Substitutions in a nanobody against a DUF1795 domain-containing protein

The target was a DUF1795 domain-containing protein from Planctomycetales, possibly a single domain of it. Its site spanned a face of beta strands, the adjoining loops and one side of a helix.

Target sequence: MPVVCELPGARFEYPENWELEDASQQQTAQVTVLAPGTGMWQITQHPANAEAEPLFDEAIAALRKEYREIEVLPATDALEGRELTGFDVNFFYLDLVVSIWLRAVPTPQGLYMVMCQAEDRELQQVGPVFRAMIASLLRSLPK

Starting nanobody: EVQLVESGGGLVQAGGSLRLSCVASGIPLTLLLNAWYRQPPGNERDWVATIVLDISYSADSVKGRFTVSRDNAKNTLYLQMNSLEPEDTATYYCWDKLGKIWGQGTLVTVSS

In silico complex, binder last:
Amino acid sequence: MPVVCELPGARFEYPENWELEDASQQQTAQVTVLAPGTGMWQITQHPANAEAEPLFDEAIAALRKEYREIEVLPATDALEGRELTGFDVNFFYLDLVVSIWLRAVPTPQGLYMVMCQAEDRELQQVGPVFRAMIASLLRSLPK
Amino acid sequence: EVQLVESGGGLVQAGGSLRLSCVASGIPLTLLLNAWYRQPPGNERDWVATIVLDISYSADSVKGRFTVSRDNAKNTLYLQMNSLEPEDTATYYCWDKLGKIWGQGTLVTVSS
């Protein structure tokens, strides 16, 4: 049974057995949802007039600081009649291949940045859930 | 061999401060998600604070008093605890989500 998380001007649904960590402040949403295993889904609110590209660059730069050899690929998702752009980032951690999906969702109340993470063997199970959570967010937005 | 080792716990008076350290060996700490949890005596383990990339956040019960940080050059996660209260008495554990690894814990006792 999905659980609803309310954000300024938006909401998303997540599985009840995933753990929510809500660090939202008065006017700024910051929420992380933890799957069992390695999976993580995070959403952060930025000013509505923020540009997505500098935010993507900042996140990617942080990853390059920690992991010397990362793969960064442009990515596009078609969900709920919308086209979301961003990046897929892949790197090795020990014997794991880890994938990160970065996406931006512009809304009147803010630019929402979504980051999803999982090791590749878990993606078959959690990847569809990550997309369903983004889809639920998009469904909550005004047309 | 992969392990996380917490240190810095001890006895402290209410209103005092402590800094906990968690040193990783056998793996680099991930930039992605590391966290502190605590288990009060006779109770379940509770989330305390998390750091993901450069963004840190904490549970409401410790907000404004506890700060998580990470020094990747030293492969160490920190928890700075200020304005300690007796209710903060617990064994504190560090955690690496990607590696699915817990530390052994360090005991913090806050006296009134």

Numbering runs sequentially along each chain rather than by an antibody scheme. All structures and effects reported here rest on a model's prediction of the interface, not on measurement.

The first candidate combined G26D and L32F in CDR1. Gly26 had grazed the target's Leu94, while Leu32 lay against its Phe91, Ile100 and Gln117. The pair ranked lower than the start, and the complex could not be modelled reliably. A rigid ring may have crowded that largely hydrophobic patch, though the new aspartate could also have been responsible.

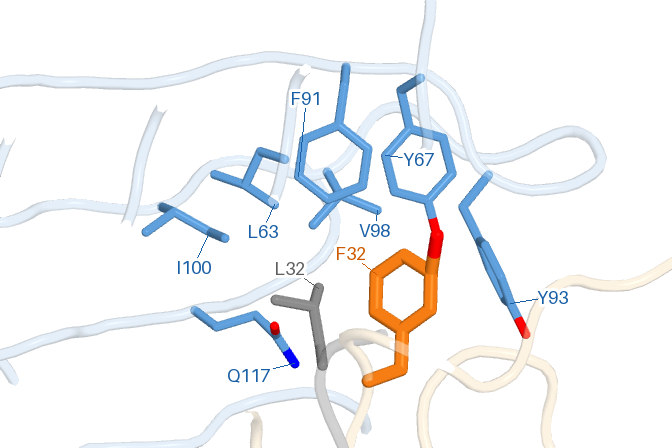
L32F near target Phe91, Ile100 and Gln117, with the old side chain gray, the new one orange and target residues blue. Dashes in these pictures mark polar contacts in a single prediction; the text follows the consensus of the predictions, so the two can differ.

Next came L31V in CDR1 and L53M in CDR2. Leu31 had touched the target's Ala62 and Glu66, with a backbone hydrogen bond to Tyr67, and Leu53 had met its Ala59, Leu63 and Met115. Computed binding hardly moved, so the start remained the running best. Val31 touched Glu66 and Tyr67 without that bond, and Met53 kept Ala59 and Met115. Both remained hydrophobic, which may explain the tolerance.

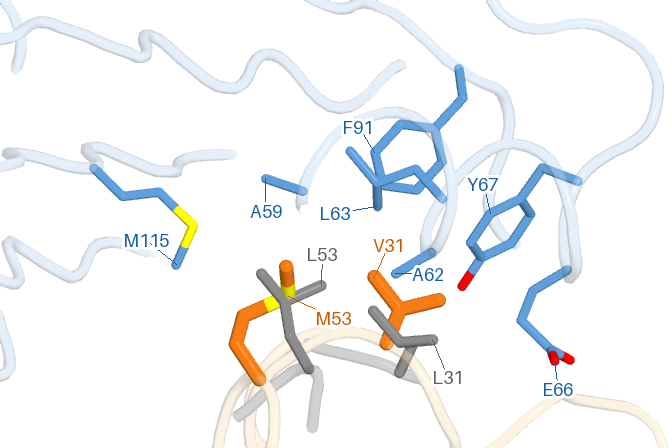
L31V and L53M beside target Ala59, Ala62, Leu63, Glu66, Tyr67 and Met115.

L31A, made alone, shortened the same leucine beside the target's Ala62, Glu66 and Tyr67. This candidate ranked far higher and became the running best. Ala31 only brushed Tyr67, so the contacts did not explain the gain. Leucine's particular shape may have fitted awkwardly against the helix.

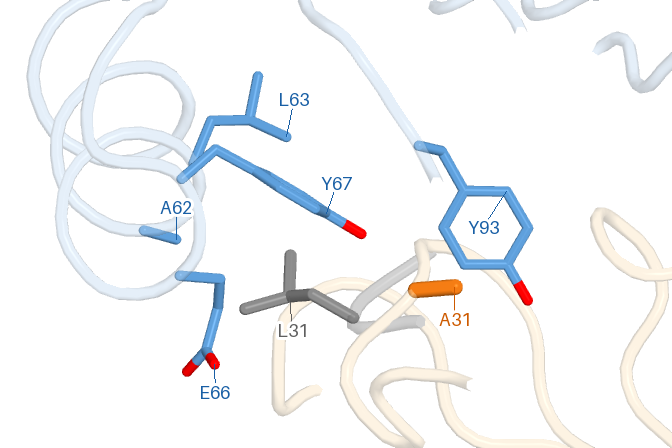
L31A with target Ala62, Leu63, Glu66 and Tyr67.

G26P and V52I followed. Gly26 had no stable contact in the running best, and Val52 in CDR2 rested on the target's Met40. The candidate was predicted to bind worse. Pro26 made no steady contact either, and Ile52 merely skimmed Thr32, Met40, Gln42 and Met115, while the binder's Leu53 lost Ala59 and Met115. Either extra bulk in CDR2 or a stiffer CDR1 could have shifted the fit.

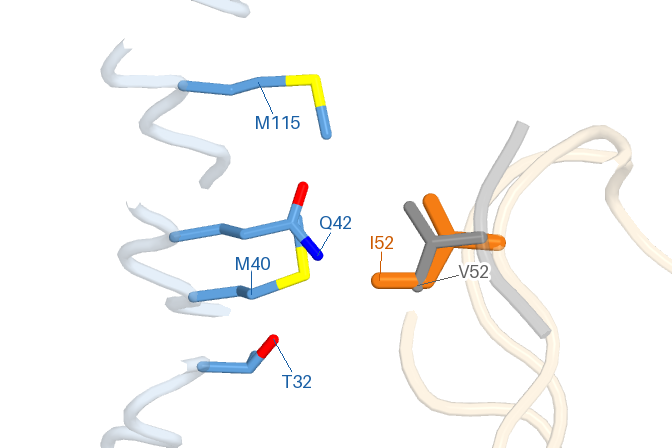
V52I among target Thr32, Met40, Gln42 and Met115.

Another candidate paired Y57L in CDR2 with L98D in CDR3. Tyr57 had hydrogen-bonded to the target's Glu21 and Thr32 and touched Ala23 and Gln30, while Leu98 sat against its Thr38, Tyr93 and Val98. Computed binding fell sharply, and no dependable arrangement emerged. Leucine cannot make tyrosine's side-chain hydrogen bonds, and aspartate brought charge to a mostly nonpolar spot, so either was a plausible cause.

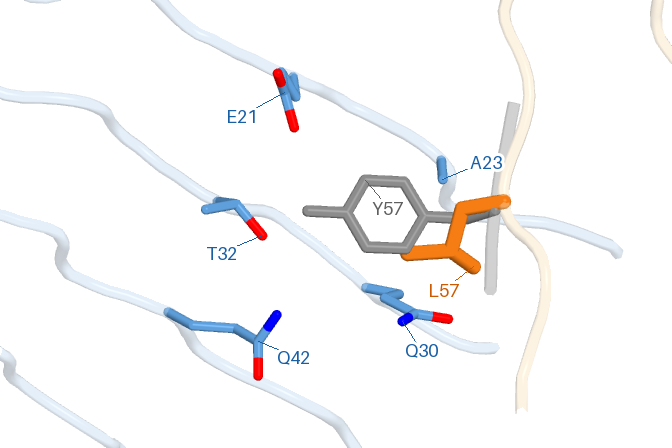
Y57L laid onto the earlier design's pose, near target Glu21, Ala23, Gln30 and Thr32.

L33N and L98M were then tried together. Leu33 in CDR1 had touched the target's Met40, and Leu98 its Thr38, Tyr93 and Val98. The ranking was essentially unchanged, and neither was kept. Asn33 still met Met40, and Met98 added Leu96, Gln117 and Glu119 to leucine's partners. Losses elsewhere, between the binder's Leu32 and target Ile100 and between its Trp95 and target Leu34, may have offset that reach.

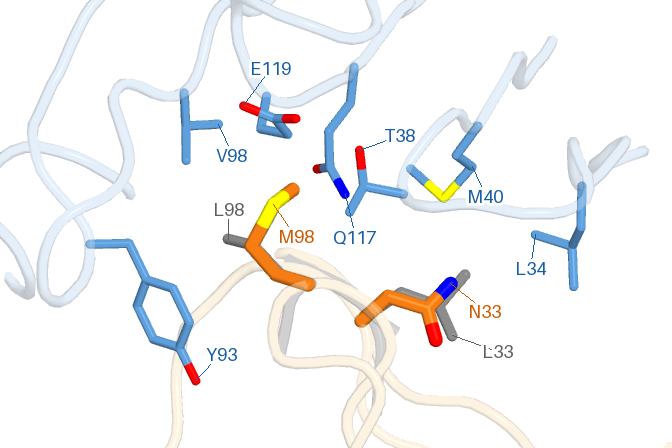
L98M and L33N with target Leu34, Thr38, Met40, Tyr93, Val98, Gln117 and Glu119.

G99D replaced a CDR3 glycine that had lightly touched the target's Tyr93. The result was predicted to bind far worse, and its placement on the target was uncertain. A negative charge was probably unwelcome beside the target's Tyr93 and Leu94, where it could have given up water without finding a partner.

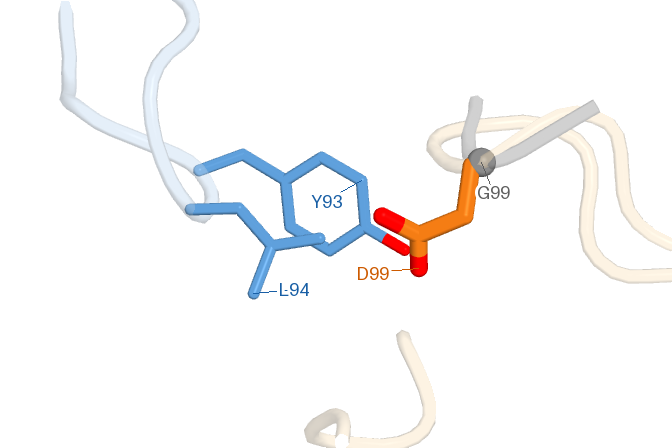
G99D laid onto the earlier design's pose, beside target Tyr93 and Leu94.

P28L in CDR1 came with L98F. Both original residues had leaned on the target's Tyr93, and Leu98 also on Thr38 and Val98. This candidate ranked far below the running best, with no trustworthy model of the complex. Phenylalanine may have been too broad for the space, or losing proline may have loosened CDR1, and the pairing could not separate the two.

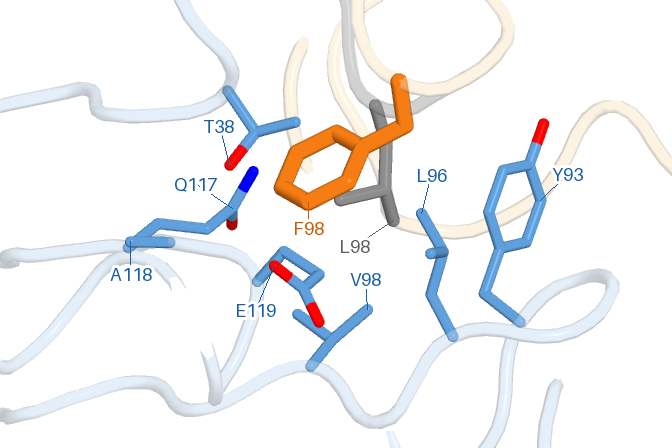
L98F among target Thr38, Tyr93, Leu96, Val98 and Glu119.

D54G and K97H altered CDR2 and CDR3. Asp54 had no lasting contact, whereas Lys97 lay along the target's Leu34 and Thr38 and hydrogen-bonded to the backbone of Ala35, Gly37 and Gly39. Computed binding went down steeply. Gly54 stayed out of contact, and His97 kept Leu34 and Thr38 but bonded to the backbone of only Thr38 and Gly39. Histidine probably could not match the reach of lysine's amine into this loop, although glycine may also have unsettled CDR2, where the binder's Val52 and Leu53 lost contacts.

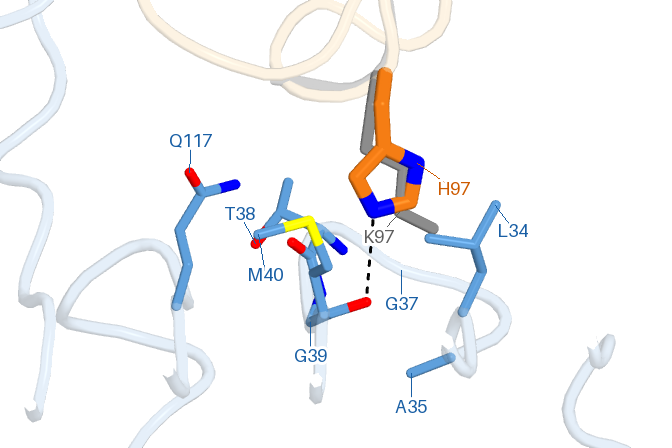
K97H at target Leu34, Ala35, Gly37, Thr38 and Gly39.

L33E alone changed the leucine resting on the target's Met40. It ranked far lower, and the nanobody could not be placed with confidence. Since neutral asparagine had been tolerated here alongside L98M, the likely problem was burying a charge against methionine, more than polarity itself.

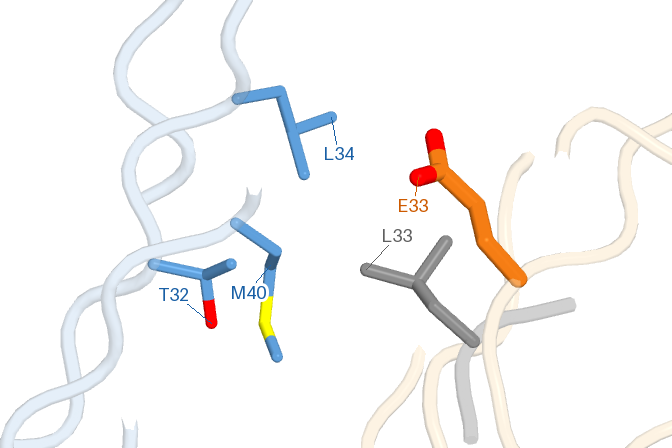
L33E near target Thr32, Leu34 and Met40.

L53F was combined with L98V. Leu53 had nestled against the target's Ala59, Ala62, Leu63 and Met115, and Leu98 against its Thr38, Tyr93 and Val98. Predicted binding was much worse. Phe53 retained all its predecessor's partners except Ala62, but Val98 reached only Tyr93, and the binder's Leu32 lost Ile100 and Gln117. Valine may have been too short, or the ring may have displaced neighbouring loops.

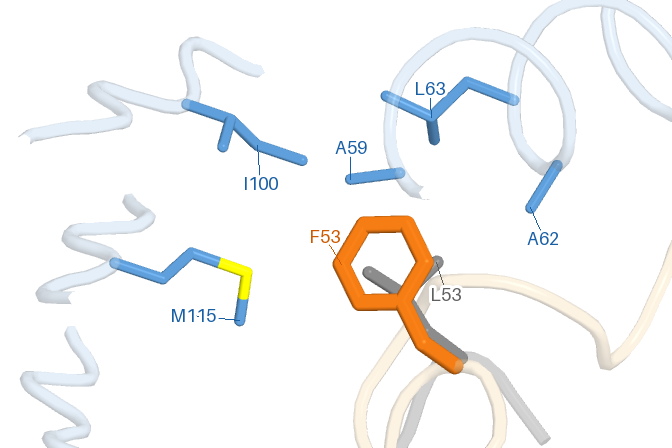
L53F with target Ala59, Ala62, Leu63 and Met115.

L98M returned, this time with K100Q in CDR3. Leu98 had contacted the target's Thr38, Tyr93 and Val98, while Lys100 touched Thr38 and formed a salt bridge with its Glu122. Computed binding went up, and both substitutions entered the running best. Met98 extended to Ala118 and Glu119, and Gln100 traded the salt bridge for a hydrogen bond to the backbone of Gly37. A flexible chain and a neutral amide may have settled CDR3 better, but neither was tested alone.

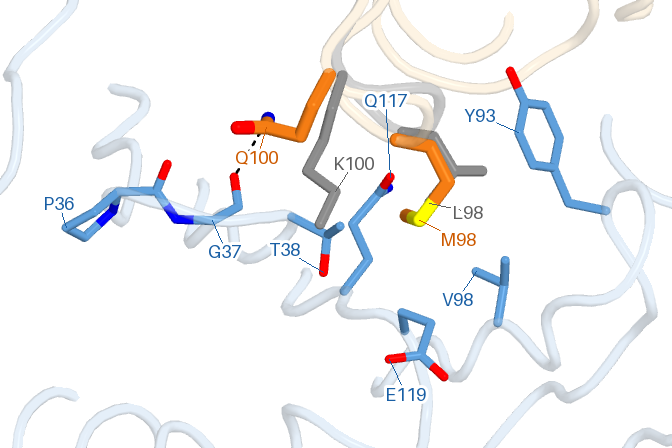
L98M and K100Q with target Gly37, Thr38, Tyr93, Val98 and Glu119.

P28K replaced a proline that by then only grazed the target's Tyr93. The candidate ranked about level with the running best and was not adopted. Lys28 made glancing contacts with Glu66, Tyr67 and Tyr93 but no salt bridge, suggesting a position exposed enough to accept a charge without benefiting from it.

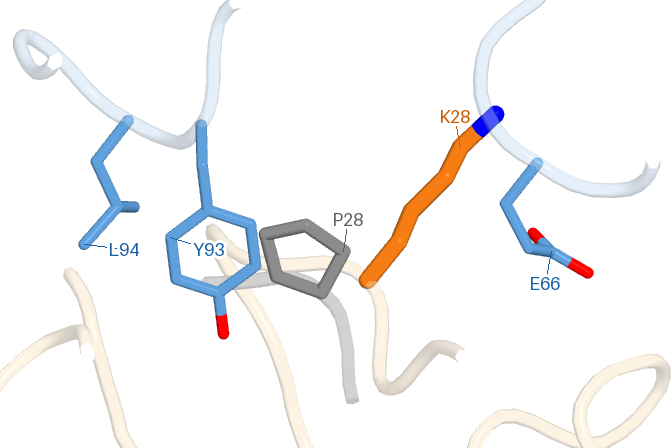
P28K near target Glu66, Tyr93 and Leu94.

L32Y and D54T came next. Leu32 now sat among the target's Tyr67, Phe91, Tyr93 and Val98, and Asp54 still lacked a steady partner. The pair was predicted to bind far worse. Tyr32 left those residues and touched only Gln117, while Thr54 brushed Ala62. As with phenylalanine, the ring may not have fitted, although both candidates that replaced Asp54 also fared badly, so its loss could have mattered too.

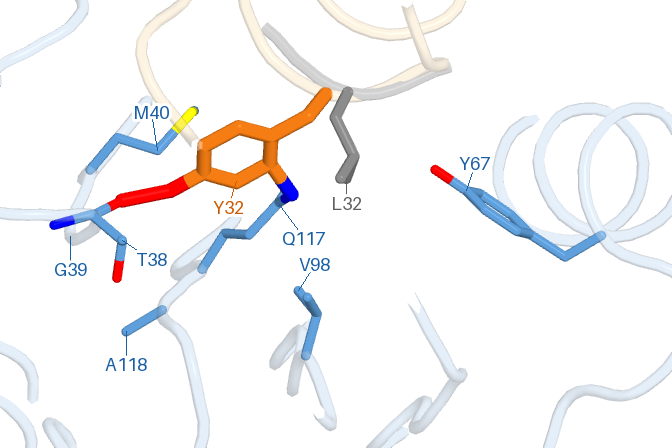
L32Y with target Met40, Tyr67, Val98 and Gln117.

A31I was paired with G99I. Ala31 had been in faint contact with the target's Ala62, Leu63, Glu66 and Tyr67, and Gly99 with its Tyr93. This candidate ranked higher and became the running best. Ile31 pressed against all four helix-side residues and made a backbone hydrogen bond to Tyr67, while Ile99 still only skimmed Tyr93. The binder's Pro28 also gained a backbone hydrogen bond to Tyr93. Isoleucine's shape may have filled the space at position 31 better than leucine's had, though G99I could have contributed.

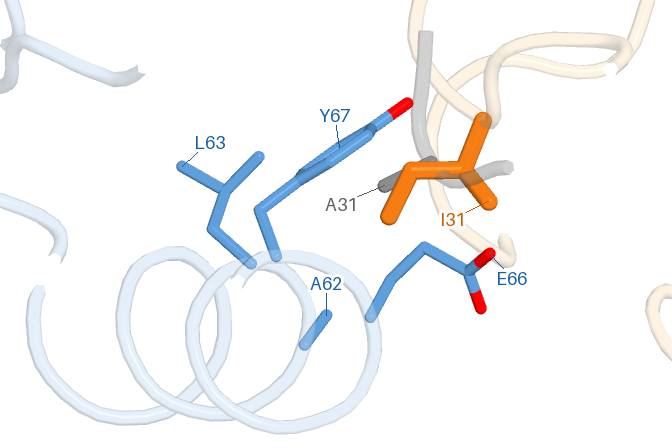
A31I beside target Ala62, Leu63, Glu66 and Tyr67.

That candidate was the overall best, differing from the start by L31I, L98M, G99I and K100Q. It ranked far above the start, and its interface was predicted with confidence.

Final nanobody: EVQLVESGGGLVQAGGSLRLSCVASGIPLTILLNAWYRQPPGNERDWVATIVLDISYSADSVKGRFTVSRDNAKNTLYLQMNSLEPEDTATYYCWDKMIQIWGQGTLVTVSS

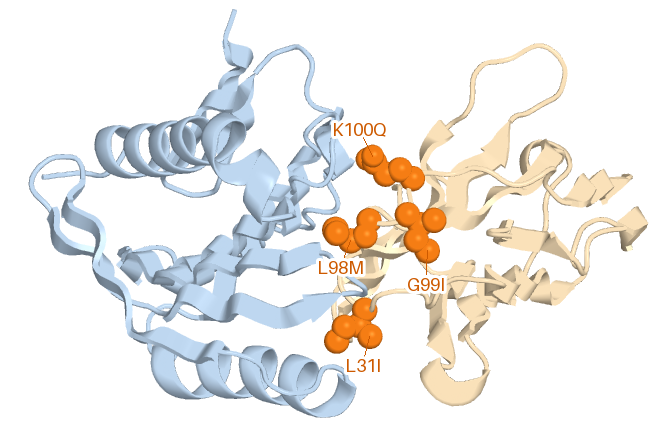
The final complex, with the target pale blue, the binder pale orange and side chains that differ from the start as orange spheres.

The predictions favored a binder that covered the target's hydrophobic patches with well-fitted, nonaromatic side chains. Binder position 31, facing the helix, did well with alanine or, alongside Ile99, isoleucine, so shape appeared to matter more than size. Leu32 suited the patch around the target's Phe91 and Val98, Leu53 suited its Ala59 and Leu63, and methionine or leucine at binder position 98 spanned its Thr38, Tyr93 and Val98. Binder position 33 was best left uncharged against Met40.

Around that core, the predictions favored keeping hydrogen-bonding side chains: the binder's Tyr57 for the target's Glu21 and Thr32, and its Lys97 and Gln100 for the backbone of the loop around Gly37. The clearest things to avoid were acidic residues at binder positions 33 and 99, each tested alone. Rings at 32, 53 or 98, aspartate or valine at 98, and replacements of Asp54, Tyr57 or Lys97 also accompanied worse predicted binding, but always with a second substitution, making those warnings less certain.